User: The target is a bacterial DNA-cytosine methyltransferase.

Target sequence: MPIVSTVRRLRRDQTDAERKLWFRLRDRRLNGLKFRRQVTIGHYIADFCCESARLILELDGGQHATQQDRDAERTAALEAQGYLVLRFWNNDVLQNMDGVLESILNTLRPVPPPPHPSPLPEGEREQT

Starting antibody Fv, numbered sequentially along each chain: VH: EVTLKESGPALVKPTQTLTLTCTFSGFSLEDPVLGVGWIRQPPGKALEWLANIYYYFLDSYNPSLKNRLTISKDTSKNQVVLTMTNMDPVDTATYYCARDRLGYFDVWGQGTMVTVSS VL: DIQMTQSPSSLSASVGDRVTITCLASEDIFGILAWYQQKPGKAPKLLIYAADKLQSGVPSRFSGSGSGTDYTLTISSLQPEDFATYYCQQYEEPPSTFGGGTKVEIK

In silico complex, binder last:
């Protein structure tokens, strides 16, 4: 059955995309940023989270692309808890990893701290 | 057009400190995707990564040389400075600065030859 | 640290030949590998990134392939300007490390 073989391929692609992105994020490999995977936030489990930047990364397959209302509700709930949510297609992770990583880094461009005589030693001022 | 150029002494005596400056144009370190790295190559030998610097993220160093290396930046001058202490004849090499992008180096300076001899 | 082993260390070839250079990583690097060309007295030039992505401006006769620990640079039809030394680089795990180089010489 063509539909069954397509579903198996989509599920394999989801697993491969998650693993491939994790290998770029793990152990602070992306410019020292600390990511964790499968993080519980409220009633949701986020694919990846960088807590110091309040950033969530979500990988979407073709099935999730057709559920825009549920994605909007999920995003709103996570944003209400102070997170920024970035979503990537699985195919973009598999085919254009560099573009995915560049998008993450561009989203995390910090606002420079205001000039002052004594910088605060807080986590928000330390980017890893 | 993106360019990088290394400057510094051609000759250093053993135990002295080497200071190299990379002057670049055509890009800004304030681009969070980009950094500047230093790589050296002894005559007739392989390339060795030394250090990377970024505007928004922590510097990184080759652990085998960490105690001897310091990297710093002056973004207003588009300059990066590498300092390497306690130079030894085995450190004789061509030193390159290069633009870092996600861990690979897409644009290189022409290199500067540093000879360490007594 | 991840060790990169290039083979052969040198080879002789004629214009028009297909040339293959191999790079072996001591651990899986997940395709996080670049290839560089270096001519005598010149800086390295990036050819390939992410194992198989051609850098802008690089001729299409250059291609990269491989996965896991085994990676290959191929020049499909060697040109006079391709006589150079070629290096691979893993950038998966710090410290970033380079192969020992492969010198491609005229036969």
């Amino acid at each position: 059955m063509p539909i069954v073989s397509t579903v198996r391929r989509l599920r394999r692609d989801q697993t491969d995309a998650e693993r491939k992105l994790w290998f770029r994020l793990r152990d602070r490999r992306l410019n020292g940023l600390k990511f964790r995977r499968q993080v519980t936030i409220g009633h949701y489990i986020a694919d990846f989270c960088c807590e110091s930047a309040r950033l969530i990364l979500e990988l979407d397959g073709g099935q999730h692309a057709t559920q825009q209302d549920r994605d909007a509700e999920r995003t709103a709930a996570l944003e209400a808890q102070g997170y920024l949510v970035l979503r990537f297609w699985n195919n973009d992770v598999l085919q254009n990893m560099d573009g995915v990583l560049e998008s993450i880094l561009n989203t995390l461009r910090p606002v420079p701290p205001p000039p002052h005589p004594s910088p605060l030693p807080e986590g928000e001022r330390e980017q890893t | 057009e993106v360019t990088l150029k290394e400057s510094g002494p051609a000759l250093v005596k053993p135990t002295q400190t080497l200071t190299l400056t990379c002057t670049f144009s055509g890009f800004s370190l304030e681009d969070p995707v980009l950094g500047v790295g230093w790589i050296r190559q002894p005559p007739g030998k392989a390339l060795e990564w030394l250090a990377n610097i970024y505007y928004y993220f922590l510097d990184s160093y080759n652990p085998s040389l960490k105690n001897r290396l310091t990297i710093s930046k002056d973004t207003s001058k588009n300059q990066v400075v590498l300092t390497m202490t306690n130079m030894d004849p085995v450190d004789t090499a061509t030193y390159y600065c290069a633009r870092d992008r996600l861990g690979y180096f897409d644009v290189w300076g022409q290199g500067t030859m540093v000879t360490v001899s007594s | 640290d991840i060790q990169m082993t290039q083979s052969p260390s040198s080879l002789s070839a004629s214009v028009g030949d297909r040339v293959t250079i191999t790079c072996l990583a001591s651990e899986d690097i997940f395709g996080i590998l670049a290839w560089y060309q270096q001519k005598p007295g010149k800086a390295p030039k990036l050819l390939i990134y992410a194992a198989d992505k051609l850098q802008s401006g690089v001729p299409s006769r250059f291609s990269g392939s491989g996965s896991g620990t085994d990676y290959t640079l191929t020049i499909s039809s060697l040109q006079p300007e391709d006589f150079a030394t070629y290096y691979c680089q893993q950038y998966e795990e710090p410290p970033s490390t380079f192969g020992g180089g492969t010198k491609v010489e005229i036969k």

All structures and binding effects discussed here are computed predictions, not measurements.

What happens with heavy-chain P32T plus light-chain E92D and E93F?

Reply: Heavy-chain P32 rests on target L105, N106 and R109. Both light-chain glutamates form salt bridges with target R29, and E92 also pairs with R26. The step is predicted to be very harmful. No reliable pose emerges, so the cause is unclear, and the start remains the running best.

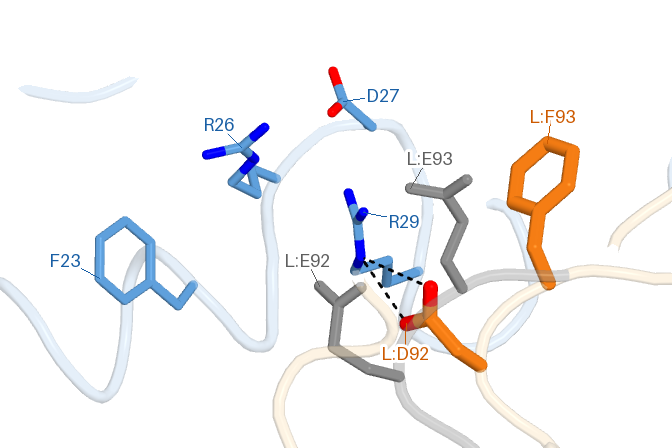
Light-chain E92D and E93F near target R26 and R29, with old side chains gray, new ones orange and target residues blue. Dashes in these pictures mark polar contacts in a single prediction; some don't hold up in repeat predictions, and the text doesn't count them.

User: What about heavy-chain F57D, L102E and Y104H?

Reply: F57 touches target N31 and L105, L102 lies against target D98 and L101, and Y104 hydrogen-bonds to D98. These mutations are predicted to be very harmful, leaving no dependable pose. Placing acids against target leucines may be costly.

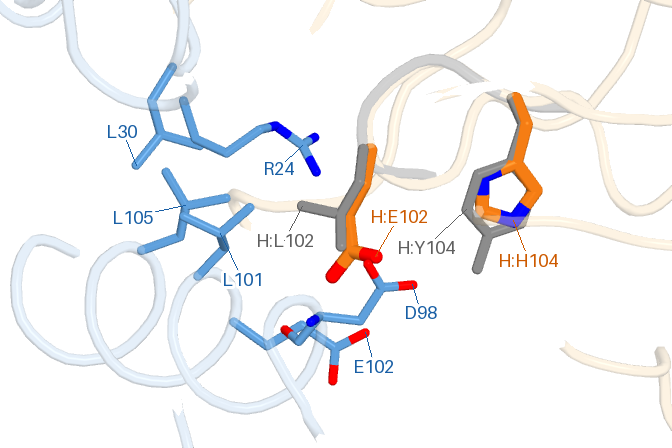
Heavy-chain L102E and Y104H overlaid on the earlier pose, near target D98 and L101.

User: And heavy-chain Y104R with light-chain E93F and P94Q?

Reply: Y104 hydrogen-bonds to target D98, E93 pairs with target R29, and P94 has no lasting contact. This combination is predicted to be helpful and becomes the running best. R104 forms a salt bridge with D98, F93 leans on target R26, and Q94 grazes R29. The new charge pair may contribute, though no mutation is isolated.

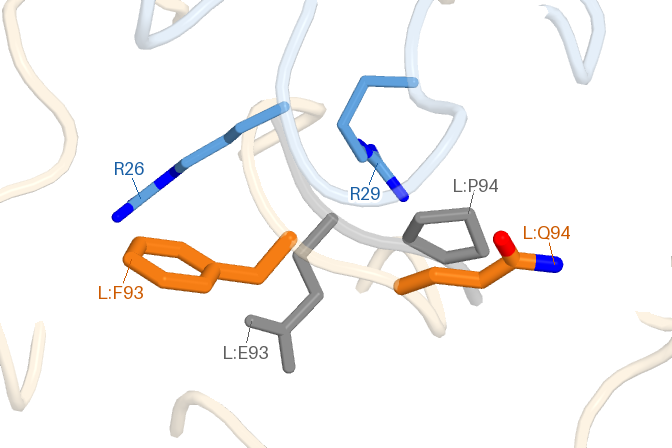
Light-chain E93F and P94Q beside target R26 and R29.

User: From there, how do heavy-chain L102W and light-chain F93E fare?

Reply: L102 touches target D98 and L101 and has a backbone hydrogen bond with R24, while F93 contacts target R26. The pair is predicted to be very harmful, with no trustworthy pose. Tryptophan may be too bulky, but the reversion could also matter.

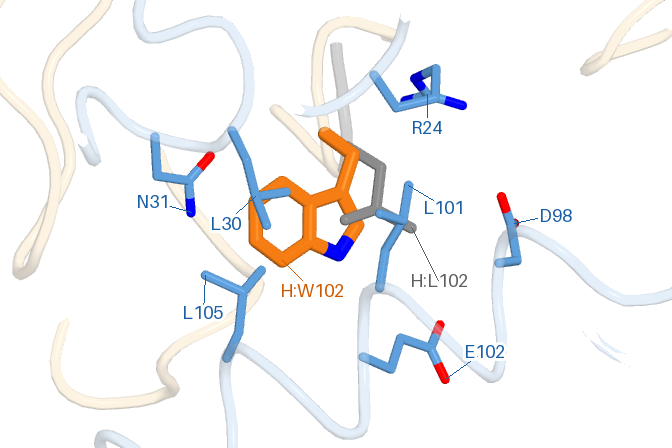
Heavy-chain L102W overlaid on the earlier pose, near target R24, D98 and L101.

User: What do light-chain F30L and I32E do?

Reply: F30 sits against target F23, and I32 against target R24. Replacing both is predicted to be very harmful. The pose becomes uncertain, perhaps because nonpolar packing is lost.

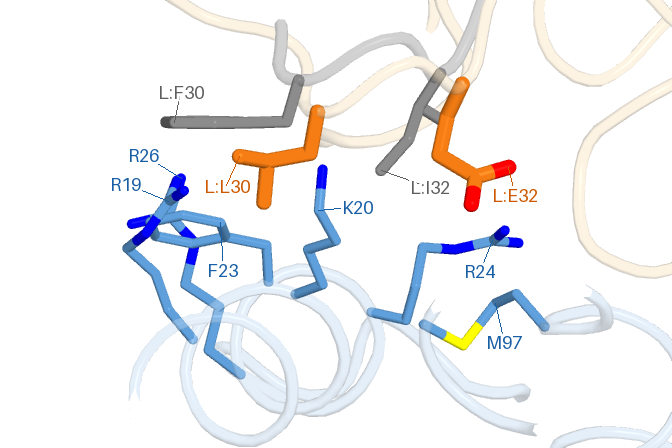
Light-chain F30L and I32E overlaid on the earlier pose, near target F23 and R24.

User: How about light-chain E92D alone?

Reply: E92 touches target F23, pairs with R26 and has a backbone hydrogen bond with R29. Shortening it is predicted to be very helpful, and the running best takes it on. D92 keeps that hydrogen bond and moves its salt bridge to R29, which light-chain F93 now also touches. The shorter acid probably fits this arginine better, even though the heavy chain loses backbone hydrogen bonds with target N31 and R24.

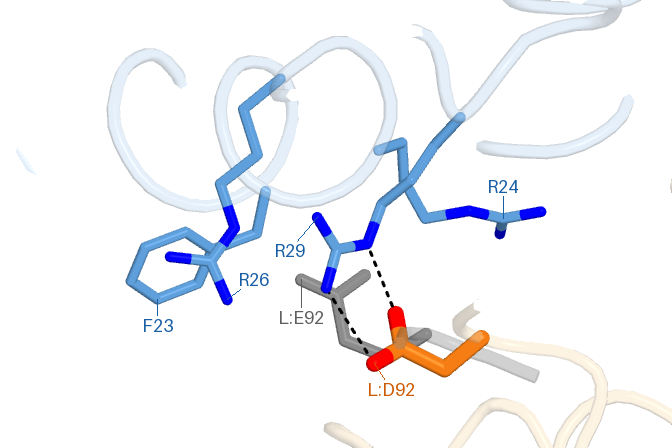
Light-chain E92D among target F23, R24, R26 and R29.

User: And heavy-chain P32T by itself?

Reply: P32 now rests on target L105 and N106. The mutation is predicted to be harmful and is dropped. Threonine keeps both contacts and adds target R109, so the contacts do not explain the setback.

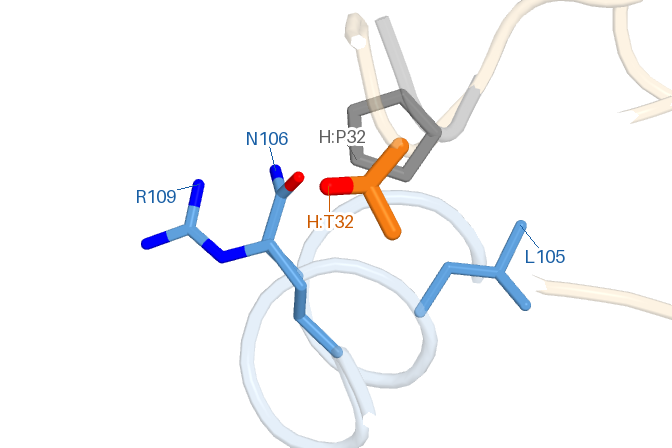
Heavy-chain P32T beside target L105, N106 and R109.

User: What comes of light-chain I32D?

Reply: I32 lies against target R24. Aspartate here is predicted to be very harmful, giving no reliable pose. Despite the arginine's positive charge, this position seems to need nonpolar surface, which also fits the step containing I32E.

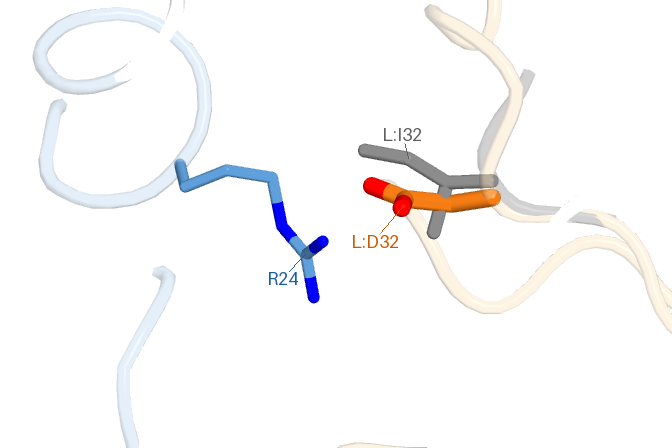
Light-chain I32D overlaid on the earlier pose, beside target R24.

User: Suppose light-chain F30L comes with D92F?

Reply: F30 contacts target F23, while D92 holds target R29 through a salt bridge and a backbone hydrogen bond. This step is predicted to be very harmful. L30 still meets F23, and F92 lies against F23 and R29, but the pose moves and heavy-chain Y56 leaves target P110. Losing the polar bonds to R29 is a plausible cause, though F30L may contribute.

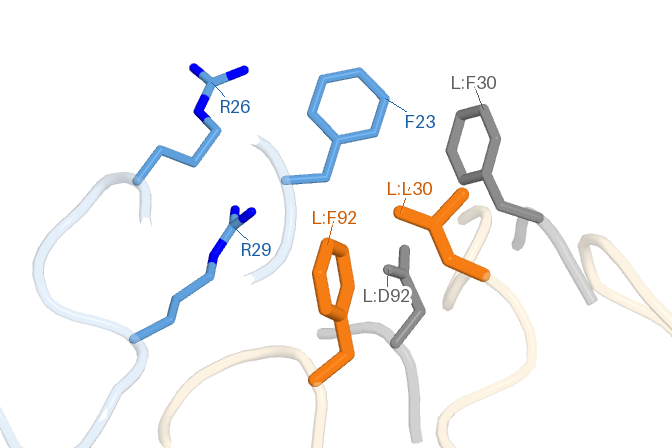
Light-chain D92F and F30L near target F23, R26 and R29.

User: What about heavy-chain P32Q with light-chain Y91K and F93Y?

Reply: P32 touches target L105 and N106, Y91 brushes target R24, and F93 rests on target R29. Together the mutations are predicted to be very harmful, and no credible pose remains. Nearby target arginines might repel the lysine, but its effect cannot be separated out.

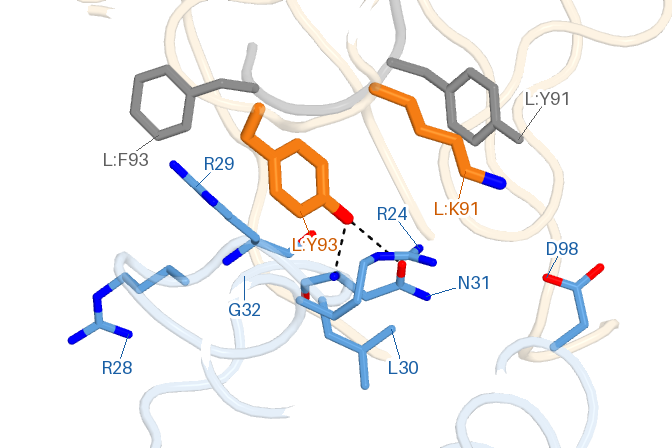
Light-chain F93Y and Y91K near target R24, R28 and R29.

User: And heavy-chain P32T with light-chain P95L?

Reply: P32 sits on target L105 and N106, whereas P95 has no persistent contact. The pair is predicted to be helpful, and both enter the running best. In a shifted pose, T32 keeps the packing and hydrogen-bonds to target N106 and R109. Heavy-chain L58 replaces Y54 against target N31, and heavy-chain R101 loses its salt bridge with target E102. Since P32T alone is unfavorable, L95 appears to act indirectly, perhaps by reshaping its loop, as it makes no steady contact itself.

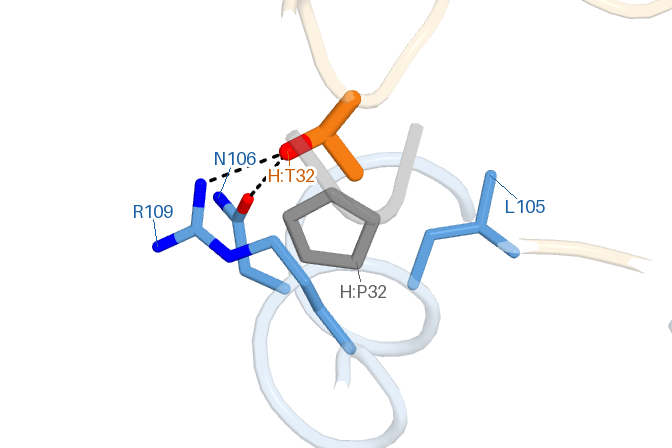
Heavy-chain P32T with target L105, N106 and R109.

User: How do heavy-chain V33R and light-chain Y49K fare?

Reply: V33 contacts target E102, and Y49 skims target D98. The predicted effect is very harmful. R33 still touches E102 and K49 gains a salt bridge with D98, but the pose changes. Heavy-chain T32 loses its packing against target L105 and N106, as does heavy-chain L58 against target N31. Those losses may outweigh the added charge pair.

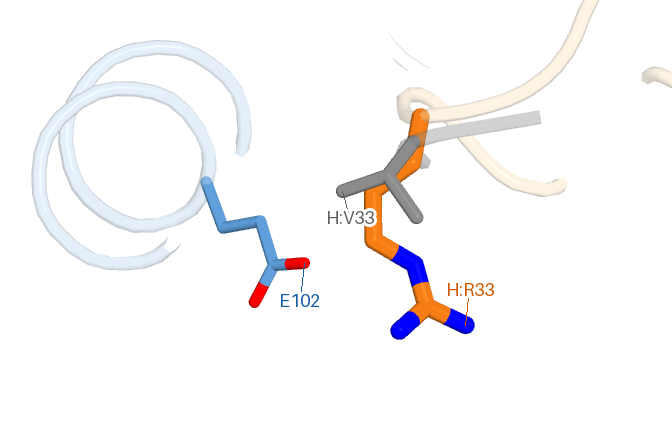
Heavy-chain V33R beside target E102.

User: What follows from light-chain F30E and I32W?

Reply: F30 now touches target R19, K20 and F23, and I32 touches target F23 and R24. The step is predicted to be harmless but no real gain, so the running best stands. E30 pairs with R19, while W32 hydrogen-bonds to the K20 backbone and reaches target M97 and L101. The pose shifts and heavy-chain T32 lets go of target L105 and N106, possibly cancelling the gains.

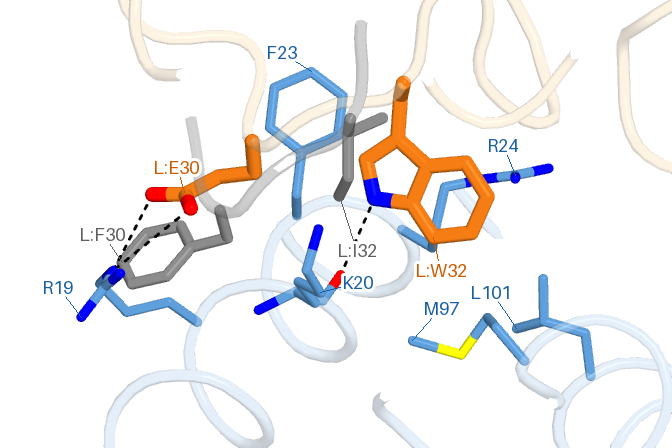
Light-chain I32W and F30E among target R19, K20, F23, R24, M97 and L101.

User: And heavy-chain L102M with light-chain Q94E?

Reply: L102 contacts target D98 and R24, and Q94 lies against target R29. These mutations are predicted to be harmful. M102 keeps its contacts and adds target E102, while E94 touches R29 without a salt bridge. Light-chain F93 loses target L101, which may account for the decline.

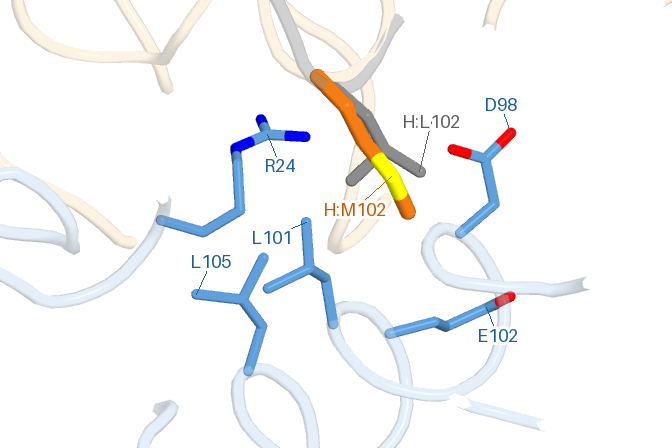
Heavy-chain L102M near target R24, D98 and E102.

User: What does light-chain I32Y do?

Reply: I32 rests against target F23 and R24. Tyrosine is predicted to be harmless, changing little, and is not carried forward. It keeps both contacts, adds target K20 and M97, and hydrogen-bonds to the K20 backbone. The site apparently has room for a ring without rewarding it.

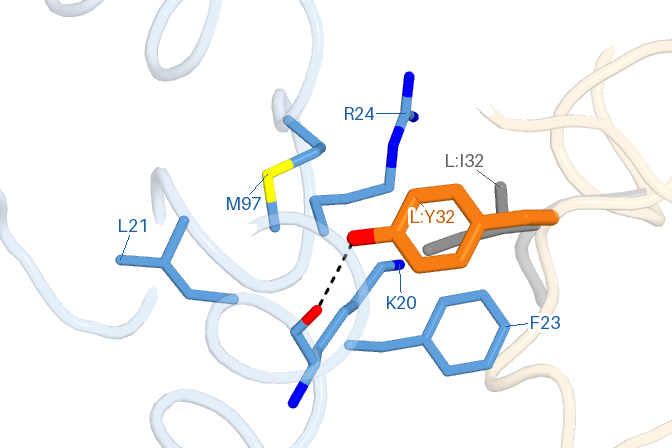
Light-chain I32Y among target K20, F23, R24 and M97.

User: How about light-chain D28Y and I29W?

Reply: D28 forms a salt bridge with target R19, and I29 touches target F23. The two aromatics are predicted to be very harmful. Y28 makes only glancing contacts, while W29 meets F23 and target R29. Light-chain I2 loses F23, and heavy-chain contacts with target N31 and R24 are reduced. The missing salt bridge and crowding could both matter.

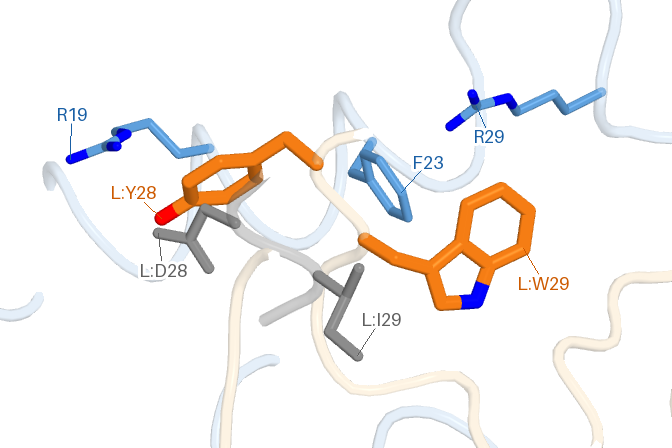
Light-chain D28Y and I29W near target R19, F23 and R29.

User: Which design is best overall, and what does this target want?

Reply: The best carries heavy-chain P32T and Y104R with light-chain E92D, E93F, P94Q and P95L, and is predicted to be far better than the start.

Final design: VH: EVTLKESGPALVKPTQTLTLTCTFSGFSLEDTVLGVGWIRQPPGKALEWLANIYYYFLDSYNPSLKNRLTISKDTSKNQVVLTMTNMDPVDTATYYCARDRLGRFDVWGQGTMVTVSS VL: DIQMTQSPSSLSASVGDRVTITCLASEDIFGILAWYQQKPGKAPKLLIYAADKLQSGVPSRFSGSGSGTDYTLTISSLQPEDFATYYCQQYDFQLSTFGGGTKVEIK

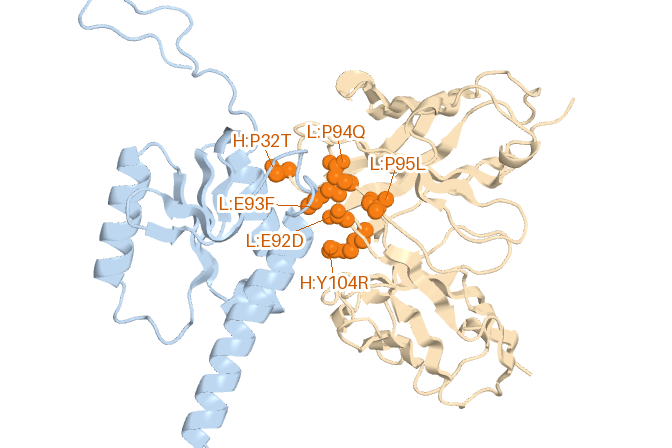
The final complex, with the target pale blue, the binder pale orange and side chains that differ from the start as orange spheres.

The predictions favor well-placed charge pairs. The clearest is a short acid at light-chain 92, facing target R24 and R29. Heavy-chain R104 against target D98 and light-chain D28 against target R19 also feature, though neither is changed alone.

They also favor nonpolar packing: light-chain I29, F30 and I32 around target F23, light-chain F93 against target L30, L101 and L105, heavy-chain F57 against target L105 and L108, and heavy-chain L102 beside target D98. Heavy-chain T32 supplies hydrogen bonds to target N106 and R109, but is favored only alongside light-chain L95.

They disfavor acids at light-chain 32, where aromatic rings are tolerated, as well as paired aromatics at light-chain 28 and 29 and new salt bridges that come at the expense of packing. Context matters too: the three mutations predicted to be very harmful together in the first step all appear in the best design.